# Fitting a minibinder to a ferredoxin oxidoreductase subunit

An exposed strand edge offers hydrogen bonds, but water already satisfies them, and a binder must replace what it displaces while also fitting the greasy side chains nearby. That was the problem posed by this site on the gamma subunit of a bacterial 2-oxoglutarate/2-oxoacid ferredoxin oxidoreductase.

The target sequence: MTHETVFSGFGGQGVLTMGMILGYAAIFEGKEVTWMPSYGPEMRGGTANCITIVSDEMISSPIISKFDTVVALNQPSIDKFEKAVKPGGNILYDTTTTLKPPTRSDIHIYSLPAGDIAVELKNTKVLNMIMLGAFIKITNVVSVESIWKGLQSVLPERYHKLIPLNQEAFMRGYNAVNVDSAVLI

The starting 93-residue minibinder: MSPEEFKKKLARKANEILKQYGVDKTISESQIRLEDVEDGGGFKISLEAENSDVILKIEPAKNEPDILNAKMTITDKKTGEEQVIYYMFNYKQ

The two are predicted to dock like this:
């Protein structure tokens, strides 16, 4: 198994943290992990990206232009990355701020109201964990238990008091994902 | 895994990435200084290739001493553009 993901959103939405948590979770499962922050040559609107490659094999190319899964936290990320989803791959996006949802017929389209969920939790800083929860539900590339270990590894010790909130946010996303469109094979 | 097996694994992974980026230099096992990592520090390897400069930095993960973080920075000499690739190893497994 090799799964190539890009997490994309505005700077400050914790996109790099999503990639790091996934990376630690995968390494704890004995998988191969490579990850790359990516600020594309066109940084329109302050978009931040993280490419994360999880594999059971050592062979993985860091030069990635097409993805198994795109996780889009905002409209600019949908606009940029929908075309980069492999045929039969996945796009996952937040409905709260989306004006133009993805429309490709050759990919799986998933969504959730992650922004609304973050408001219900009274913390906009956990949007990334809500989206990561939905990502794990869709892909199952690592276990939830491994994500807990990854979260503990990535958060500075002074923020360990926030682990229960981040876990709650993750599970809210995990349980809220909608299938907007599925490719019939 | 033994220190010798780990040095081979680290060098192989680094050299595969270098090849994919068109870098014509390689990292040898003799450049890998695990004793500096085991003391809680780290080490850095620098390569100067025809079209690229490469820095590979290895250090223990802050909260996970059995995990080594590798950061490879490949800088294009002509454009100044950087590609940063992170990869991790569970050194004790």
């Amino acid at each position: 198994m090799t799964h190539e993901t890009v997490f994309s959103g505005f700077g400050g939405q914790g996109v790099l943290t999503m990639g790091m948590i996934l990376g630690y979770a995968a390494i704890f499962e004995g998988k191969e992990v490579t990850w790359m922050p990516s600020y594309g040559p066109e940084m329109r609107g302050g978009t931040a990206n993280c490419i994360t490659i999880v594999s059971d094999e050592m062979i993985s190319s860091p030069i990635i232009s097409k993805f198994d899964t795109v996780v889009a936290l905002n409209q600019p990320s949908i606009d940029k990355f929908e075309k980069a989803v492999k045929p039969g791959g996945n796009i996952l996006y937040d409905t709260t701020t989306t004006l133009k949802p993805p429309t490709r017929s050759d990919i799986h389209i998933y969504s959730l109201p992650a922004g609304d969920i973050a408001v219900e939790l009274k913390n906009t800083k956990v949007l990334n964990m809500i989206m990561l929860g939905a990502f794990i539900k869709i892909t199952n590339v690592v276990s939830v238990e491994s994500i807990w270990k990854g979260l503990q590894s990535v958060l500075p010790e002074r923020y360990h008091k926030l682990i229960p909130l981040n876990q709650e946010a993750f599970m809210r996303g995990y349980n809220a994902v909608n299938v907007d469109s599925a490719v019939l094979i | 895994m033994s220190p010798e097996e780990f040095k081979k694994k680290l060098a192989r992974k680094a050299n595969e990435i270098l090849k994919q980026y068109g870098v014509d230099k390689t990292i040898s096992e003799s450049q890998i200084r695990l004793e500096d990592v085991e003391d809680g520090g780290g080490f850095k390897i620098s390569l100067e290739a025809e079209n690229s400069d490469v820095i590979l930095k290895i250090e223990p993960a802050k909260n996970e001493p059995d995990i080594l973080n590798a950061k490879m920075t490949i800088t294009d000499k002509k454009t100044g553009e950087e590609q940063v690739i992170y990869y991790m190893f569970n050194y004790k497994q």

Structures and effects of swaps alike came from computer predictions, with nothing measured. Each design was built on the parent sequence, meaning the best so far. Residues belong to the binder unless marked as the target's.

## The helix, loop and strands

The first design put alanine in place of Glu16, lysine in place of Tyr21 and aspartate in place of Glu64. Predicted affinity rose, and this became the parent sequence. On the helix, Ala16 gained contact with target Ser60 and Lys21 stayed against target Ile63. In the loop, Asp64 left target Phe28 but kept the hydrogen bond to target Ser153, while Asn63 gained one to the backbone of target Leu155. No swap could be credited alone.

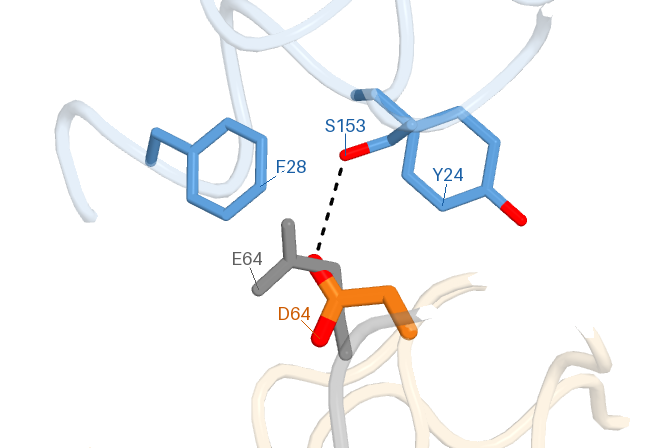
Aspartate (orange) in place of Glu64 (gray), with target Tyr24, Phe28 and Ser153 in blue. Here and below, any dashes link polar atoms that lie close in one sampled model; a bond that most other predictions lack is treated as absent in the text.

With glutamine in place of Asn69, in the third strand, predicted affinity fell sharply. The longer amide turned a glancing contact with target Tyr24 into a hydrogen bond, but Asn63 lost its bonds to the backbone of target Ser153 and Leu155. The extra length may have displaced the loop.

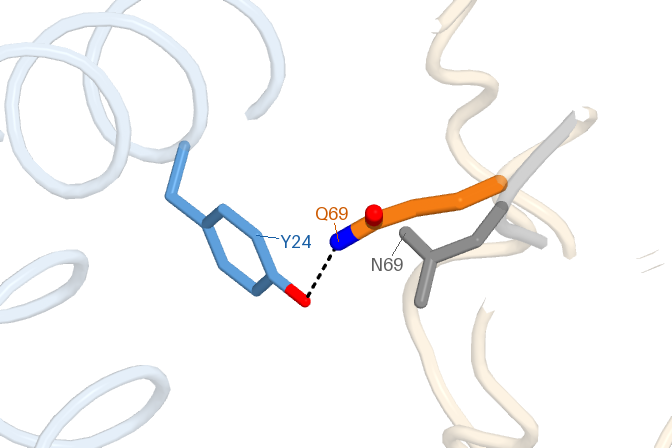
Glutamine in place of Asn69, beside target Tyr24.

Alanine in place of Ile85, in the fourth strand, made predicted affinity fall. Both residues touched target Met36, but a methyl group probably buried less of it.

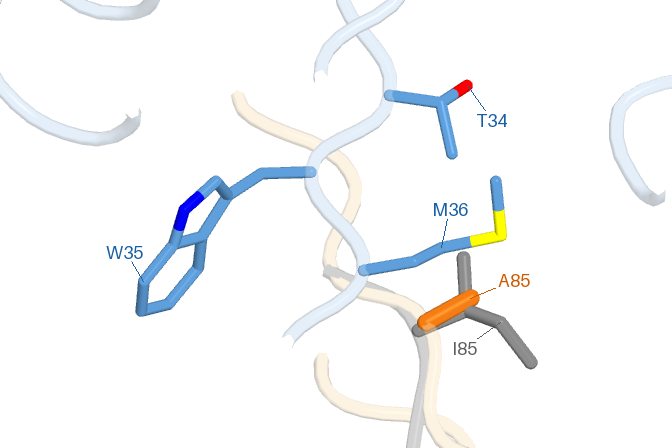
Alanine in place of Ile85, with target Thr34, Trp35 and Met36.

Next came valine in place of Ile17, glutamate in place of Gln20 and glutamine in place of Ile85, and predicted affinity fell steeply. Val17 still met target Pro62, and Gln85 reached more target residues. Glu20, however, lacked the amide that had donated a hydrogen bond to the backbone of target Ile63, one plausible cost.

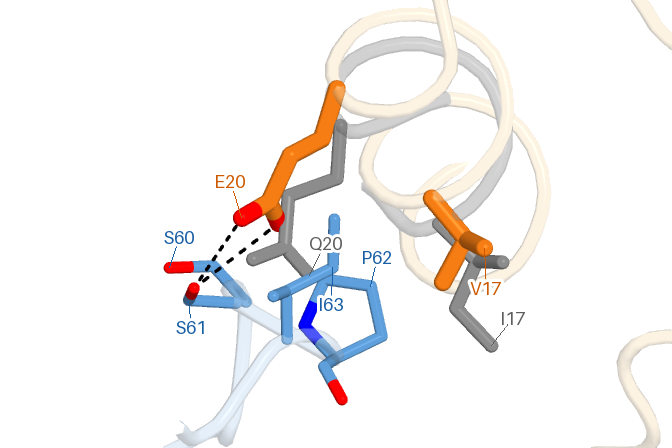
Glutamate in place of Gln20 and valine in place of Ile17, with target Ser60 through Ile63.

## The loop and its surroundings

A large fall in predicted affinity followed aspartate in place of Asn63, valine in place of Ile67 and valine in place of Phe89. Asp63 lost asparagine's bonds to the target backbone. Ile67 had nestled against target Tyr24, Ile27 and Phe28, whereas the smaller valine reached only Ile27. Position 89 lost what little contact it had.

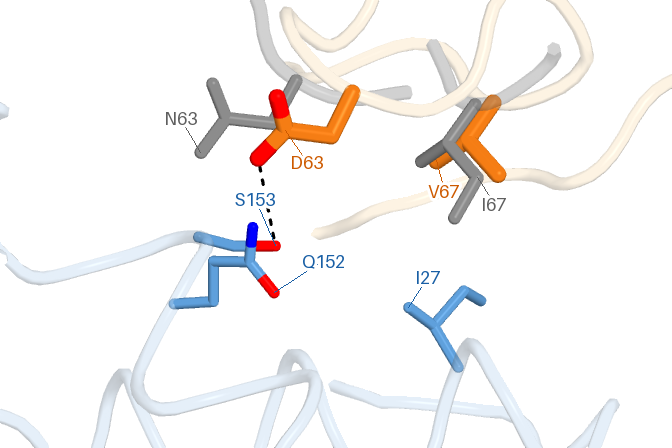
Aspartate in place of Asn63 and valine in place of Ile67 near target Ile27, Gln152 and Ser153, with the old binder overlaid on the new pose.

Another design combined arginine in place of Ala16, valine in place of Ile67 and leucine in place of Ile85. Predicted affinity fell a long way. Arg16 stayed against target Ser60 and Leu85 broadened its contacts, but Val67 kept only target Tyr24, suggesting poorer coverage of that hydrophobic patch.

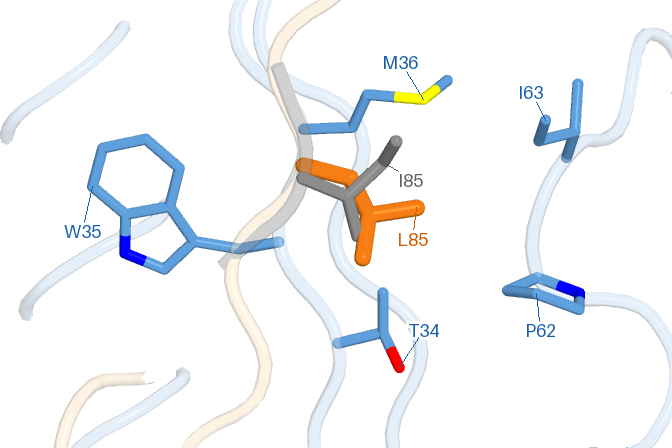
Leucine in place of Ile85, with target Thr34, Met36 and Pro62.

With methionine in place of Arg12, glycine in place of Asn63 and leucine in place of Val84, predicted affinity fell. Positions 12 and 84 kept their partners, target Met58 and Pro37. Glycine, with no side chain to bond to the target backbone, seemed the likeliest cause.

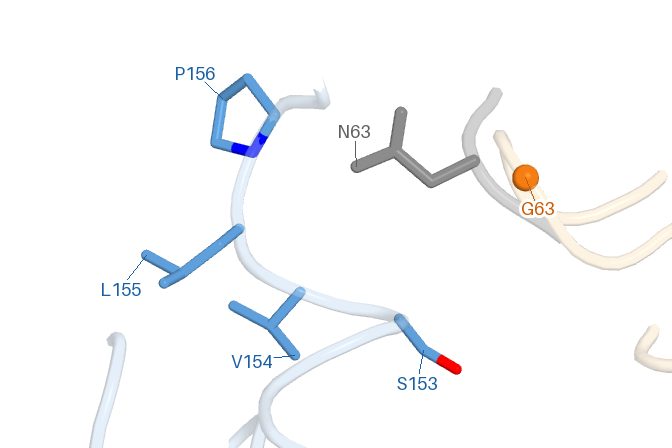
Glycine in place of Asn63, beside target Ser153 through Pro156.

On its own, leucine in place of Asn63 brought a steep fall in predicted affinity. Similar in size but nonpolar, it gave up the bonds to target Ser153 and Leu155 and only grazed target Tyr24 and Trp35. The position apparently needed its amide.

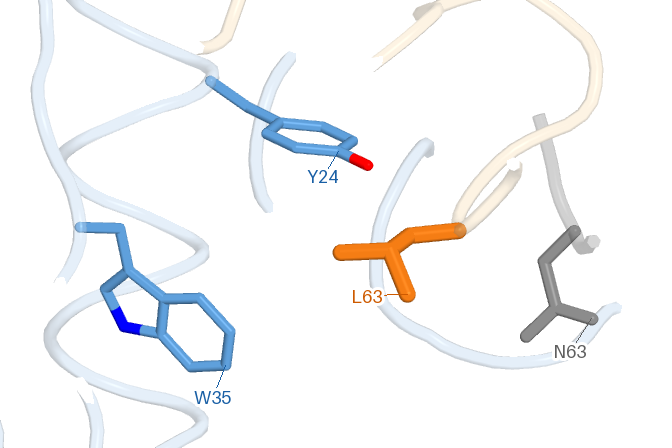
Leucine in place of Asn63 near target Tyr24 and Trp35, with the old binder overlaid on the new pose.

## The helix face and the loop

Tryptophan in place of Ile17 left predicted affinity about level. The large ring kept contact with target Pro62 and added target Met36, while Gln20 slipped off target Ser61. There seemed to be room for bulk, but little reward.

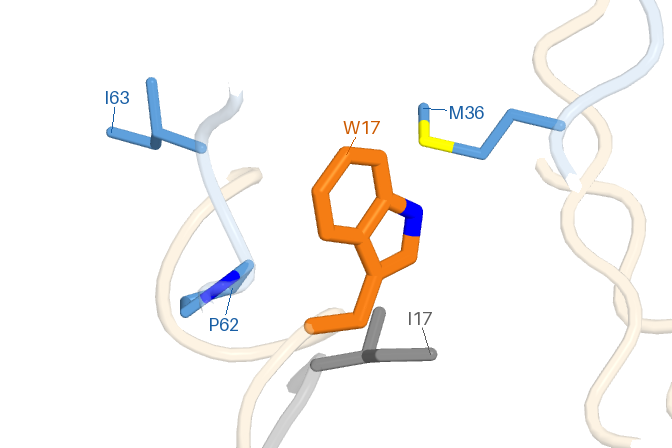
Tryptophan in place of Ile17, with target Met36, Pro62 and Ile63.

Predicted affinity fell sharply for a design with glutamate in place of Gln20, threonine in place of Asp64 and valine in place of Gln93. Glu20 bonded to target Ser61 instead of the backbone of target Ile63. Thr64 lost the bond to target Ser153, and Asn63 also let go of the target backbone. These losses probably outweighed Gln93's faint contacts.

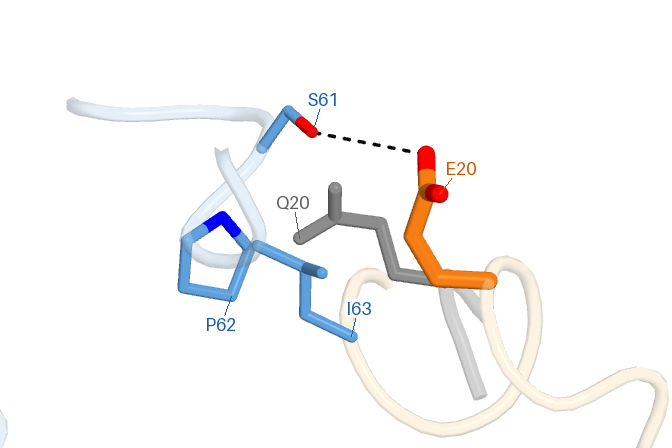
Glutamate in place of Gln20, with target Ser61, Pro62 and Ile63.

Isoleucine in place of Arg12, glutamate in place of Ala16 and glutamate in place of Asn63 together produced a large fall in predicted affinity. Ile12 lost target Met58, Glu16 merely brushed the target loop around Ser60, and Glu63 exchanged its bonds to the target backbone for one to target Tyr24. Any of these could have contributed.

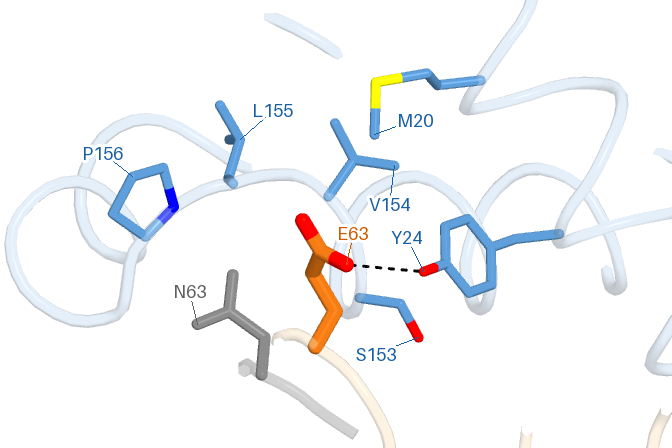
Glutamate in place of Asn63, with target Tyr24, Ser153 and Leu155.

When glutamate in place of Gln20 was tried alone, predicted affinity fell. The side chain still lay against target Ile63 but no longer bonded to its backbone or touched target Ser61, supporting the idea that a hydrogen bond donor mattered here.

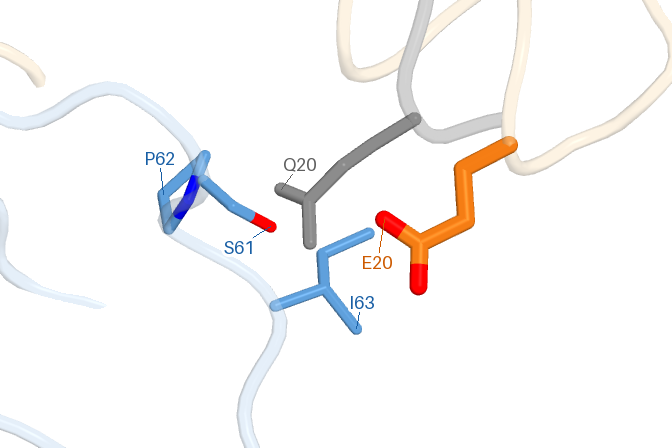
Glutamate in place of Gln20, beside target Ser61 through Ile63.

The next design carried proline in place of Asp64, methionine in place of Gln83 and arginine in place of Gln93, and its predicted affinity fell. Met83 reached target Ile63, and Arg93 remained peripheral. Pro64 rested against target Tyr24 and Ser153, but positions 63 and 64 lost their hydrogen bonds to the target, perhaps because the rigid ring reshaped the loop.

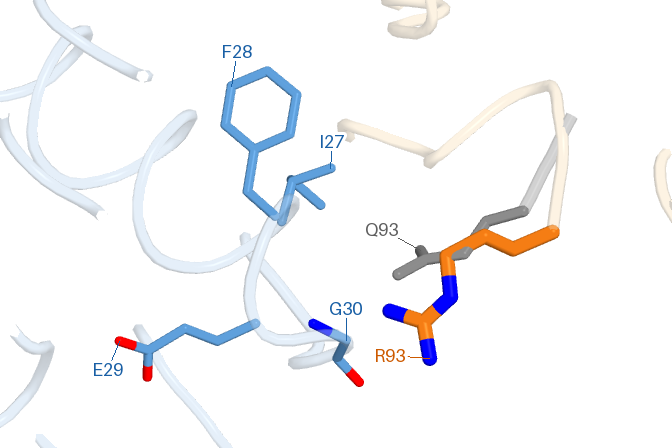
Arginine in place of Gln93, near target Ile27 through Gly30.

## The early helix and the paired strand

With isoleucine in place of Phe6, predicted affinity rose, and the swap joined the parent sequence. Neither residue made lasting contact with the target, and the interface did not explain the gain. Asn63 even lost its bond to target Leu155, suggesting that this bond was dispensable.

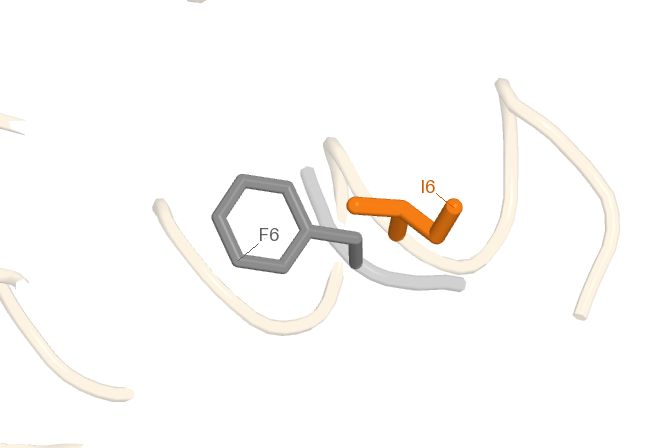
Isoleucine in place of Phe6, with no target residue near enough to show.

Valine in place of Ile67, arginine in place of Tyr86 and methionine in place of Asn90 made predicted affinity fall heavily. Arg86 preserved the backbone pairing with target Trp35 but lost the ring's contact with target Pro37. Val67 only skimmed the hydrophobic patch, and Met90's new contacts with target Ile27 and Phe28 evidently did not compensate.

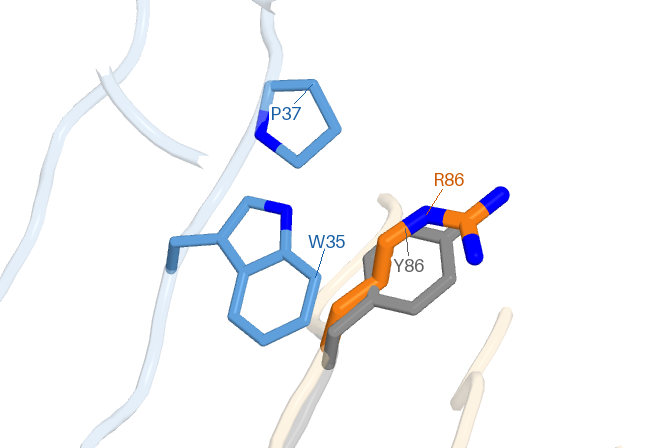
Arginine in place of Tyr86, with target Trp35 and Pro37.

Then came histidine in place of Lys9, phenylalanine in place of Arg12 and leucine in place of Val84. Predicted affinity fell sharply. Phe12 kept target Met58 and added target Ser60, while position 84 stayed marginal. Histidine, usually neutral, reduced the salt bridge with target Glu32 to a hydrogen bond, a possible cause.

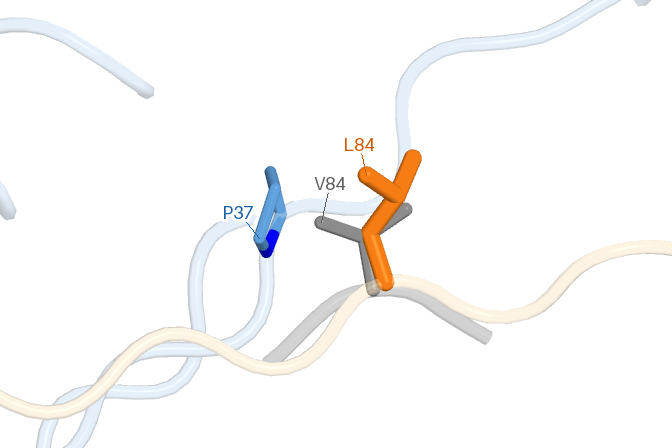
Leucine in place of Val84, beside target Pro37.

Asparagine in place of Lys13 gave a rise in predicted affinity and was carried forward. It surrendered a salt bridge with target Glu32 for light contacts nearby, while Ala16 shifted to target Pro62, Asp64 met target Tyr24 and Gln83 met target Met36. With Lys9 still pairing with that glutamate, the shorter residue may have let the binder settle better.

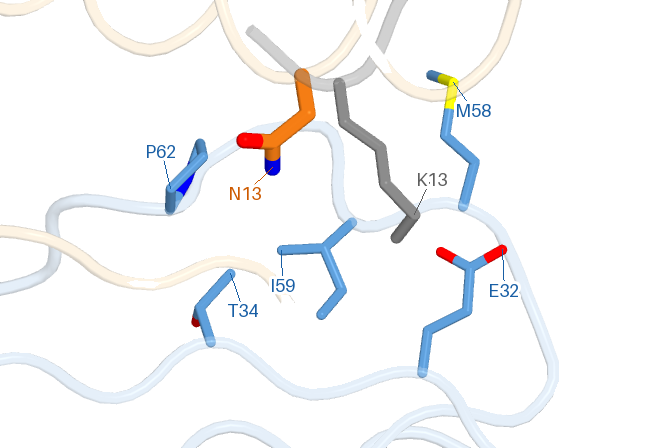
Asparagine in place of Lys13, with target Glu32, Thr34, Ile59 and Pro62.

With leucine in place of Tyr86, predicted affinity held roughly steady, and the parent sequence kept tyrosine. Leucine maintained the backbone bond to target Trp35 and traded target Pro37 for target Met20, apparently an even hydrophobic exchange.

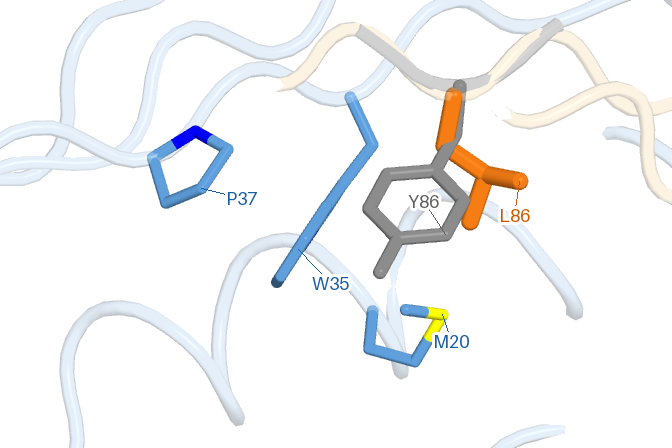
Leucine in place of Tyr86, with target Met20, Trp35 and Pro37.

## The whole interface

The best design carried Ile6, Asn13, Ala16, Lys21 and Asp64, and its predicted affinity had risen far above that of the start.

Its sequence: MSPEEIKKKLARNANAILKQKGVDKTISESQIRLEDVEDGGGFKISLEAENSDVILKIEPAKNDPDILNAKMTITDKKTGEEQVIYYMFNYKQ

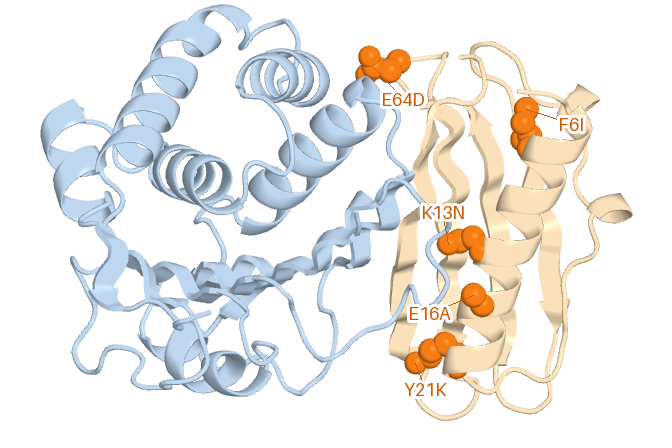
The final complex, with the target pale blue, the binder pale orange and the changed side chains as orange spheres.

The predictions favored a binder strand paired with the target's, through backbone bonds from Tyr86 and Met88 to target Trp35 and Val33. Around it they favored substantial hydrophobic side chains: tyrosine or leucine at 86, isoleucine at 85 against target Met36, and probably isoleucine at 67 across target Tyr24, Ile27 and Phe28, although valine there was never tested alone.

On the flanks, they favored specific polar groups: Gln20 bonding to the backbone of target Ile63, Asn63 and Asp64 holding target Ser153, and probably a positive charge at 9 facing target Glu32. They argued against shrinking Ile85, putting glutamate at 20 and, above all, disturbing the loop. Whenever Asn63's bond to the backbone of target Ser153 disappeared, predicted affinity fell, whatever contacts were gained elsewhere.